# Changing a minibinder against a bacterial thioredoxin

The target was a bacterial thiol reductase thioredoxin.

Target sequence: MPYDFGAKFDSGLTYTAFLDRHATPEQRRRWDDTFAAMELSAEQTSLLESFTREMKVVVLAGAWCGDCINQCPAFERFAKATDKIQVRYFDRDADADVAAELHTCGAARVPCVVFLSEDGQFCGRYGDRTLSKYRKMMSNIGGAACPTGLLTAEDERNSVVQEWLNEFERIHAMLRTSSRLRQKHGD

Starting binder: NDPEIMREAESIARDVEAIEAAGGPSGKDVQALEKKYNLTSEEVNEAFDFVGPALLAKAAEILRRKQ

Predicted complex (target, then binder):
Amino acid sequence: MPYDFGAKFDSGLTYTAFLDRHATPEQRRRWDDTFAAMELSAEQTSLLESFTREMKVVVLAGAWCGDCINQCPAFERFAKATDKIQVRYFDRDADADVAAELHTCGAARVPCVVFLSEDGQFCGRYGDRTLSKYRKMMSNIGGAACPTGLLTAEDERNSVVQEWLNEFERIHAMLRTSSRLRQKHGD
Amino acid sequence: NDPEIMREAESIARDVEAIEAAGGPSGKDVQALEKKYNLTSEEVNEAFDFVGPALLAKAAEILRRKQ
Repeated sequence: MPYDFGAKFDSGLTYTAFLDRHATPEQRRRWDDTFAAMELSAEQTSLLESFTREMKVVVLAGAWCGDCINQCPAFERFAKATDKIQVRYFDRDADADVAAELHTCGAARVPCVVFLSEDGQFCGRYGDRTLSKYRKMMSNIGGAACPTGLLTAEDERNSVVQEWLNEFERIHAMLRTSSRLRQKHGD
Repeated sequence: NDPEIMREAESIARDVEAIEAAGGPSGKDVQALEKKYNLTSEEVNEAFDFVGPALLAKAAEILRRKQ
């Protein structure tokens, strides 16, 4: 039987509660600094404000994790821009049941994001890093003599925010065009 | 290049590579590296962004900052 992330969602922590429980003061400051640095553009804000279908977002994370510090604050920016995005956090070390279900490339790598419909049905997953992050890592393996057009991102933070927003947009489009959910909402 | 820095950088790289081969770091792994090498959590996290020869180079760079 597939794992029921929908049933698990309500036991997860909000962004602030997750940091209150799991982050040291130094870690919390790093999360806060990243959040502050991730101002959404007018175009990004307008897109989020256009969302009409609710989504529930499960995040497996670690307050200690650099990738979580660099990515998860974007999810909070998105959740603050619209009431259609609800995000709940689970700790990779404390929530072993969720961690066991969310493996990337053979392990419980964080962050791992699961997207759910308003009624808790699985819609997709993404993580542990964005494509632009992996492109940067790949370019380091091959050295400076291995440039590609695919590494033309303006800066890493902006690419992280936009790539995650692309994932949220895709899920919203899936939810808005779902025949099942359209019947439920009469739209 | 300081031989002591390079020996310690190699140790950091081996530990990071072993942790990644075992499925990536935990909070305990990060804390252990902070203590073992007298690094901040940010410095430890930075090392996990690199693989192969780039990891060794980054570890050495981190250690040189602490001189």

All structures and changes in binding described here were predicted, not measured.

## The binder's contacts around the target's Trp64 and Arg109

The first step put isoleucine in place of the binder's Ser26 and threonine in place of Ala54. The serine had grazed the target's Trp64, Arg92 and Asp93, and the alanine its Asn140. Predicted affinity decreased sharply, and the binder could not be placed reliably. Either branched side chain may have been too bulky.

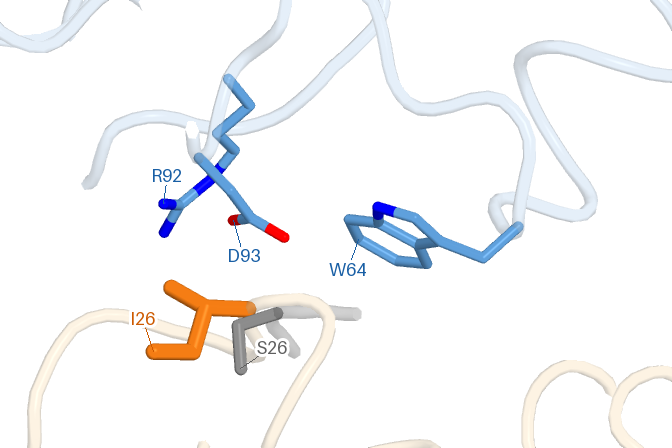
Isoleucine in place of Ser26 near the target's Trp64, Arg92 and Asp93, with the old side chain gray, the new one orange and target residues blue. These views use one predicted model apiece and draw its polar contacts as dashes; the description keeps to bonds found in a majority of the models.

Next came isoleucine in place of the binder's Val30, which had rested against the target's Trp64, and serine in place of Phe50, which had lain on its Asn140. Computed binding went down, with no dependable arrangement of the complex. Serine offers far less surface than an aromatic ring, a plausible cause.

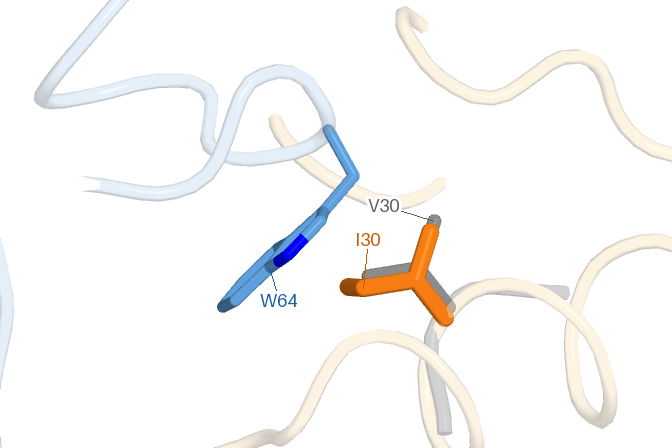
Isoleucine in place of Val30 beside the target's Trp64.

The binder then received aspartate in place of Glu20 and tyrosine in place of Phe48. The glutamate had formed a salt bridge with the target's Arg109, and the phenylalanine a backbone hydrogen bond to its Arg129. This was predicted to weaken binding, and the binder's position became uncertain. The shorter acid may not have reached Arg109.

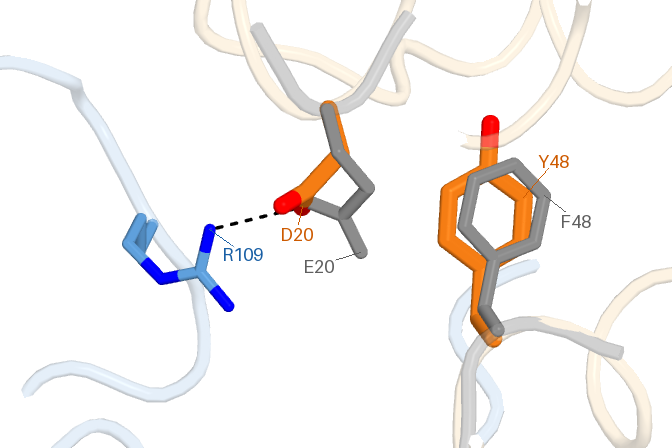
Tyrosine in place of Phe48 and aspartate in place of Glu20, with the target's Arg109.

The fourth step tried glutamine in place of the binder's Glu20, the partner of the target's Arg109, and glutamate in place of Pro25, which had sat against the target's Trp64 and hydrogen-bonded to Arg92 through its backbone. The pair was expected to reduce affinity greatly, and no trustworthy complex emerged. Losing either the charge pair or proline's rigid, nonpolar ring could explain that.

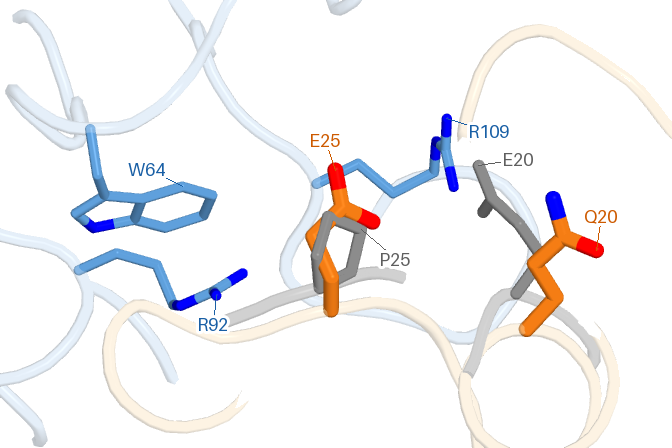
Glutamate in place of Pro25 and glutamine in place of Glu20, with the target's Trp64, Arg92 and Arg109.

## Along the binder's helices and connecting loops

Alanine in place of the binder's Lys28, which had no lasting target contact, came with leucine in place of Phe48, whose backbone had bonded to the target's Arg129. Predicted affinity increased, and this design became the incumbent, the base for further substitutions. Ala28 brushed the target's Asp93, Leu48 only skimmed Arg129, and the binder's Gly23 gained a backbone hydrogen bond to the target's Arg92. The loop may have settled more snugly, though neither substitution could be credited alone.

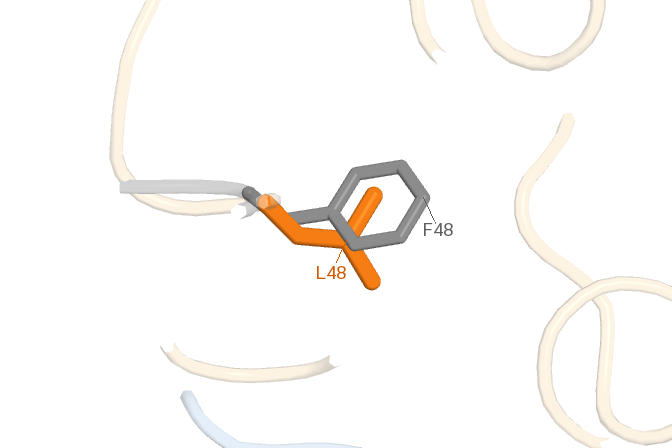
Leucine in place of Phe48, with no target residue near enough to draw.

The next step put valine in place of both Gly27 and Leu48 on the binder. The glycine, in helix 2, had made a backbone hydrogen bond to the target's Asp93, while the leucine had only light contact with Arg129. Computed binding fell steeply, leaving no credible placement. A side chain at position 27 may have crowded that backbone contact, and valine also suits helices poorly.

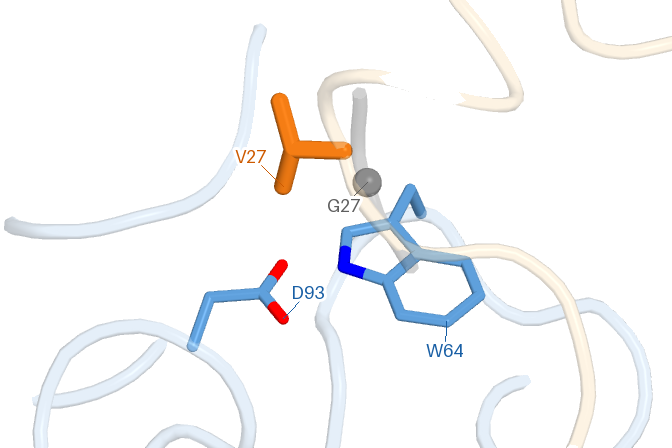
Valine in place of Gly27 near the target's Trp64 and Asp93.

Tryptophan in place of the binder's Glu20 was combined with serine in place of Phe50, residues that had met the target's Arg109 and Asn140, respectively. The combination was predicted to destabilize the complex severely, and its geometry was unresolved. Removing both a salt bridge and an aromatic contact probably loosened separate parts of the interface.

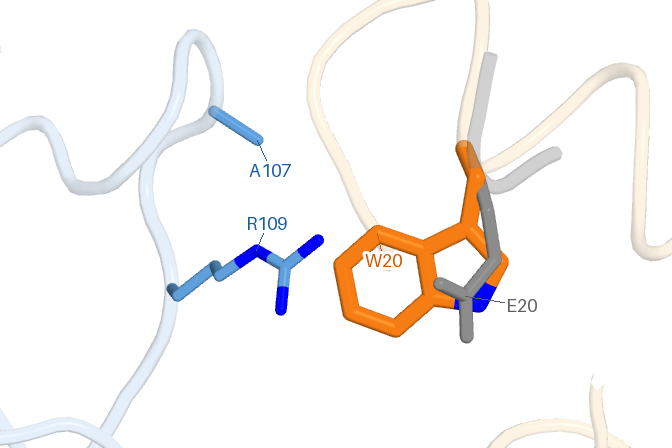
Tryptophan in place of Glu20 near the target's Ala107 and Arg109.

Then came methionine in place of the binder's Leu39, a loop residue without steady target contact, and glutamine in place of Asn45. This helix 3 asparagine had hydrogen-bonded to the target's Arg30 and Trp64 backbone while nestling against Gly66. Predicted affinity decreased markedly.

Met39 stayed clear of the target. Gln45 still lay against Gly66 and bonded to its backbone, but lost asparagine's bonds to Arg30 and Trp64. The binder's Glu42 paired with the target's Arg30 but neared its like-charged Glu26, and the binder's Gly23 and Gly27 lost their backbone bonds. The longer amide may have shifted the whole binder.

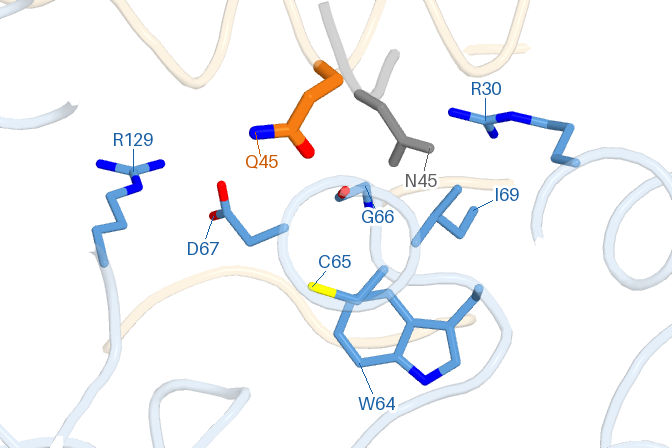
Glutamine in place of Asn45 among target residues including Arg30, Trp64 and Gly66.

The ninth step used arginine in place of the binder's Glu20, salt-bridged to the target's Arg109, and alanine in place of Val30, a neighbor of the target's Trp64. Binding was predicted to weaken greatly, and the partners found no convincing fit. The new arginine would be expected to repel Arg109, while alanine would cover less of the tryptophan.

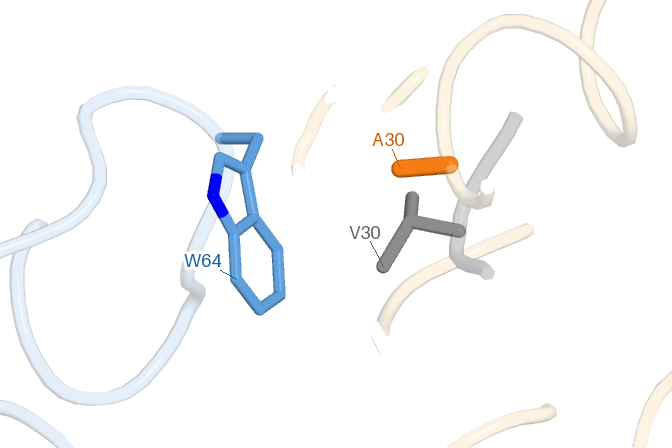
Alanine in place of Val30 beside the target's Trp64.

Lysine in place of the binder's Gly27 accompanied leucine in place of Asn45. The glycine had bonded to the target's Asp93, and the asparagine to its Arg30 and Trp64 backbone. Computed binding dropped a long way, with no reliable structure for the complex. Leucine's side chain cannot hydrogen-bond, and lysine may have lacked room despite the acid nearby.

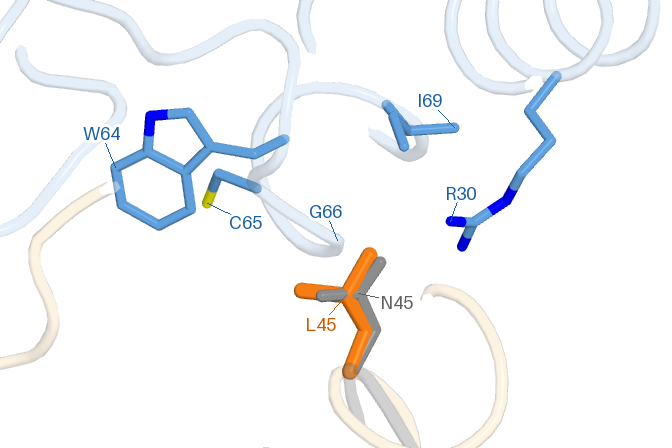
Leucine in place of Asn45, overlaid on the earlier design's pose, near the target's Arg30, Trp64 and Gly66.

## Contacts toward the target's Asp93, Lys133 and Asn140

Asparagine in place of the binder's Ser26 was tried with glutamate in place of Asp49. The serine had lightly met the target's Trp64, Arg92 and Asp93; the aspartate had a salt bridge to its Lys133, close to the like-charged Asp67. A large decrease in affinity was predicted, and the binding mode was unclear. Both substitutions added length, perhaps crowding the loop or misplacing the charge.

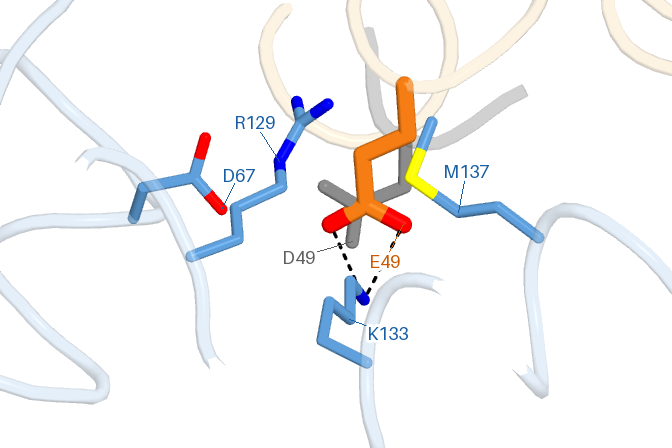
Glutamate in place of Asp49 among the target's Asp67, Arg129, Lys133 and Met137.

The twelfth step introduced arginine in place of the binder's Ser26 and leucine in place of Gly27, at the edge of the target's Trp64 and Arg92, where the glycine bonded to Asp93. This was expected to reduce affinity substantially, and the binder had no well-defined position. Like the earlier steps at these positions, it suggested limited space.

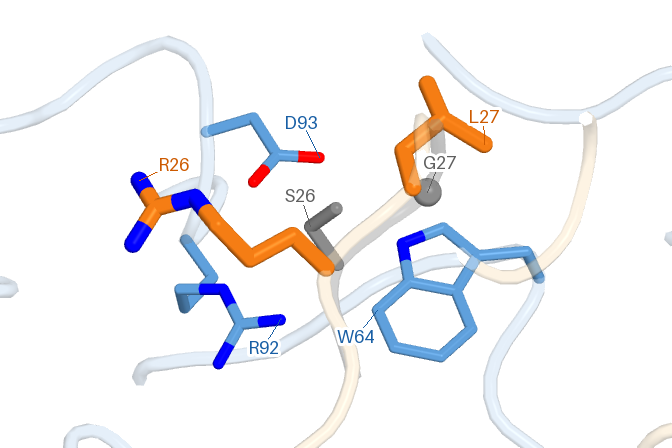
Arginine in place of Ser26 and leucine in place of Gly27, near the target's Trp64, Arg92 and Asp93.

Arginine in place of the binder's Glu8, a helix 1 residue with no persistent target contact, arrived with tyrosine in place of Phe50, which had leaned on the target's Asn140. The pair was predicted to strengthen binding and became the incumbent. Arg8 made no steady contact either, and Tyr50 stayed against Asn140. Unlike serine, tyrosine preserved the ring, but the contacts did not explain the gain.

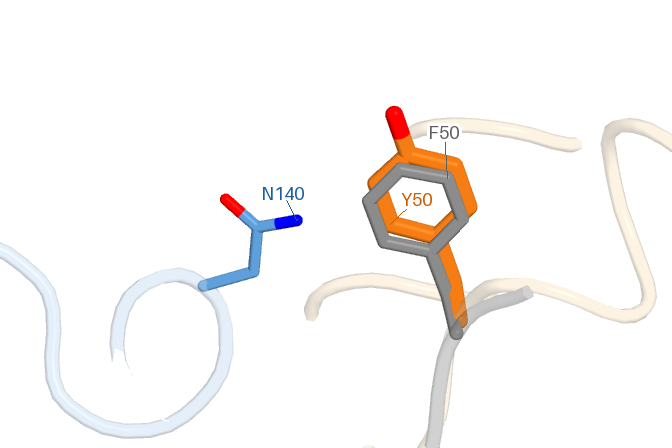
Tyrosine in place of Phe50 beside the target's Asn140.

## Helix 3 and the target's Arg30

Aspartate went in place of both Glu42 and Ala54 on the binder, which by then rested against the target's Arg30 and Asn140, respectively. Predicted affinity decreased steeply, and no dependable complex formed in the prediction. The shorter acid may have lost contact with the arginine, or a charge may have been unwelcome in alanine's close quarters.

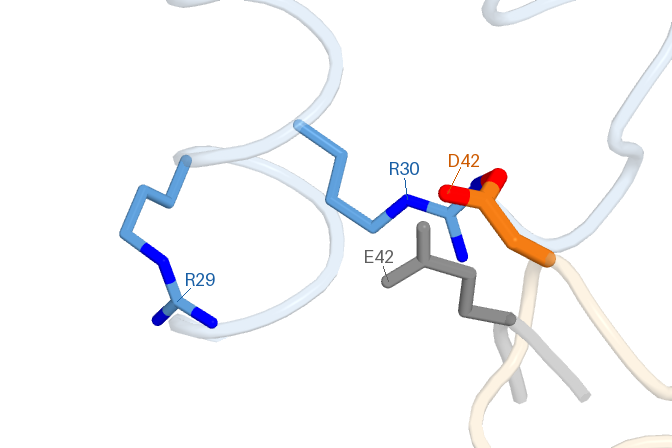
Aspartate in place of Glu42 near the target's Arg29 and Arg30.

Glycine in place of the binder's Ser41 was paired with tryptophan in place of Glu42. The serine had grazed the target's Glu26, Gln27, Arg30 and Trp64, and the glutamate had lain along Arg30. The complex was predicted to be much less stable. Gly41 kept no steady contact, and although Trp42 still met Arg30, the binder's Asn45 lost its bond to that arginine and Gly23 its bond to the target's Arg92. The bulky ring may have displaced Arg30, or glycine may have loosened the helix.

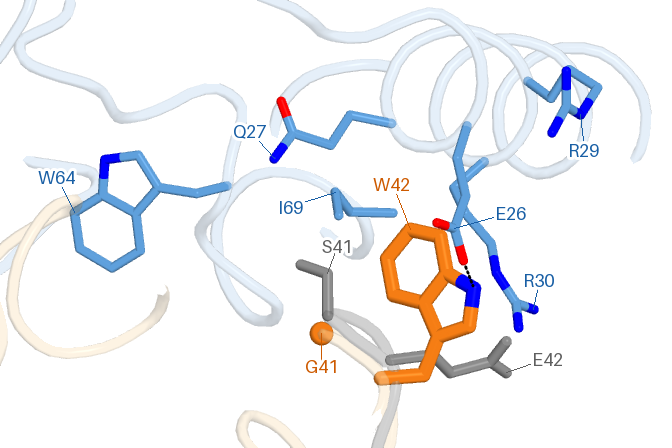
Tryptophan in place of Glu42 and glycine in place of Ser41, with target residues including Gln27, Arg30 and Trp64.

Next were aspartate in place of the binder's Asn45, bonded to the target's Arg30 and Trp64 backbone, and methionine in place of Leu48, which skimmed its Arg129. Computed binding went down.

Met48 touched Arg129 just as lightly, and Asp45 stayed against the target's Gly66. The target's Arg30 gained salt bridges with the binder's Asp45 and Glu42 and a hydrogen bond with Ser41. However, the bond to the Trp64 backbone vanished, as did those from the binder's Gly23 and Gly27. Aspartate lacks asparagine's hydrogen-bond donor, and extra charge pairing apparently did not compensate.

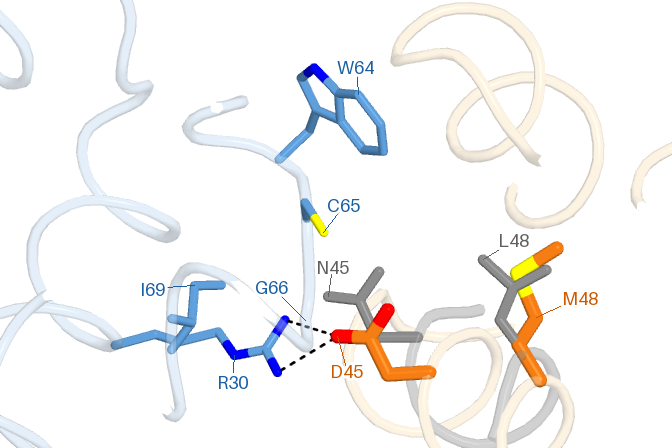
Aspartate in place of Asn45 and methionine in place of Leu48, with target residues including Arg30, Trp64 and Gly66.

Histidine in place of the binder's Val30, which had rested on the target's Trp64, came with aspartate in place of Ser41, which had only brushed the surface around the target's Gln27 and Arg30. This was expected to enhance affinity, and the design became the incumbent. His30 remained against Trp64, and Asp41 hydrogen-bonded to Gln27. A flat ring may suit the tryptophan better than isoleucine or alanine did, though the new hydrogen bond could equally have been responsible.

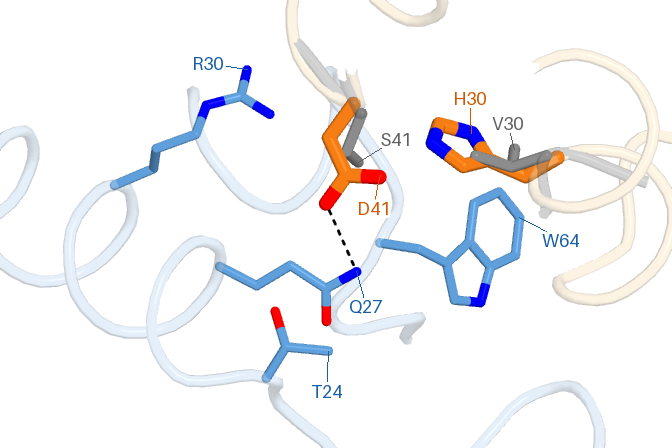
Aspartate in place of Ser41 and histidine in place of Val30, with the target's Thr24, Gln27, Arg30 and Trp64.

Another step put isoleucine in place of the binder's Gly27, bonded to the target's Asp93, and tryptophan in place of Asn45, which had linked the target's Arg30 and Trp64 backbone. Binding was predicted to weaken drastically, and the binder could not be positioned with confidence. Both sites probably lacked room for such bulk.

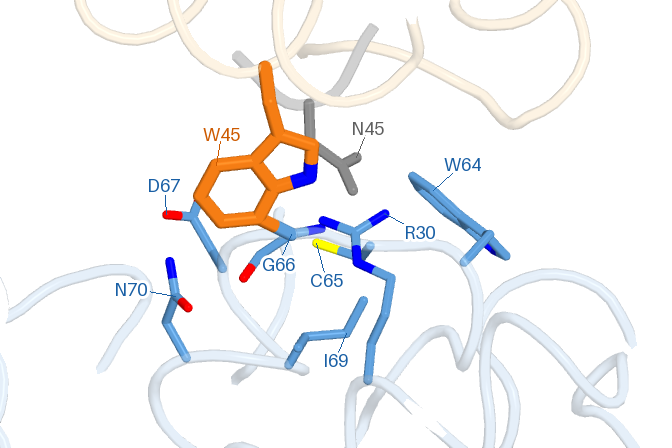
Tryptophan in place of Asn45 among target residues including Arg30, Trp64 and Gly66.

## The interface as a whole

The best design carried Arg8, Ala28, His30, Asp41, Leu48 and Tyr50. Its predicted affinity was far higher than at the start, and its interface was confidently modelled.

Final binder: NDPEIMRRAESIARDVEAIEAAGGPSGADHQALEKKYNLTDEEVNEALDYVGPALLAKAAEILRRKQ

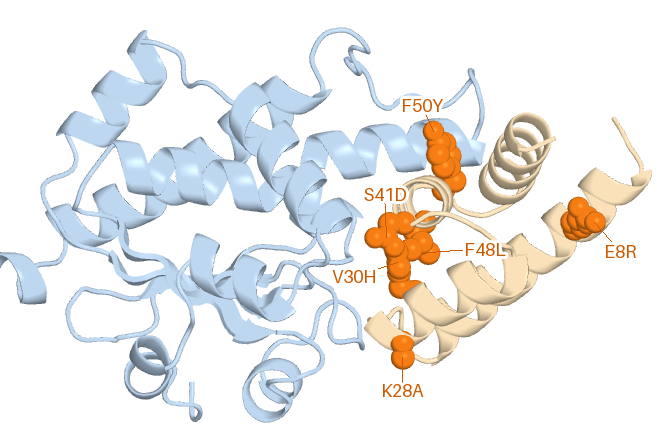
The final complex, with the target pale blue, the binder pale orange and side chains that differ from the start as orange spheres.

Because substitutions came in pairs, the preferences at individual positions are inferences. The predictions favored a binder with Pro25 and His30 against the target's Trp64, and backbone hydrogen bonds from Gly23 and Pro25 to the target's Arg92 and from Gly27 to its Asp93. On helix 3, they favored Asn45, a short amide linking the target's Arg30 and Trp64 backbone beside Gly66. They also favored acids at binder positions 41, 42 and 49, with aspartate for the target's Gln27, glutamate for Arg30 and aspartate for Lys133. Further along, the binder's aromatic Tyr50 and small Ala54 met the target's Asn140, and its nonpolar Val51 met Ile141.

The predictions argued against enlarging the binder's Ser26, Gly27 or Ala54, altering Pro25 or Asn45, and trimming position 50 to serine. They also favored keeping Glu20, although its salt bridge to the target's Arg109 was not among the final contacts. Above all, they disfavored trading backbone hydrogen bonds around the target's Trp64, Arg92 and Asp93 for extra salt bridges.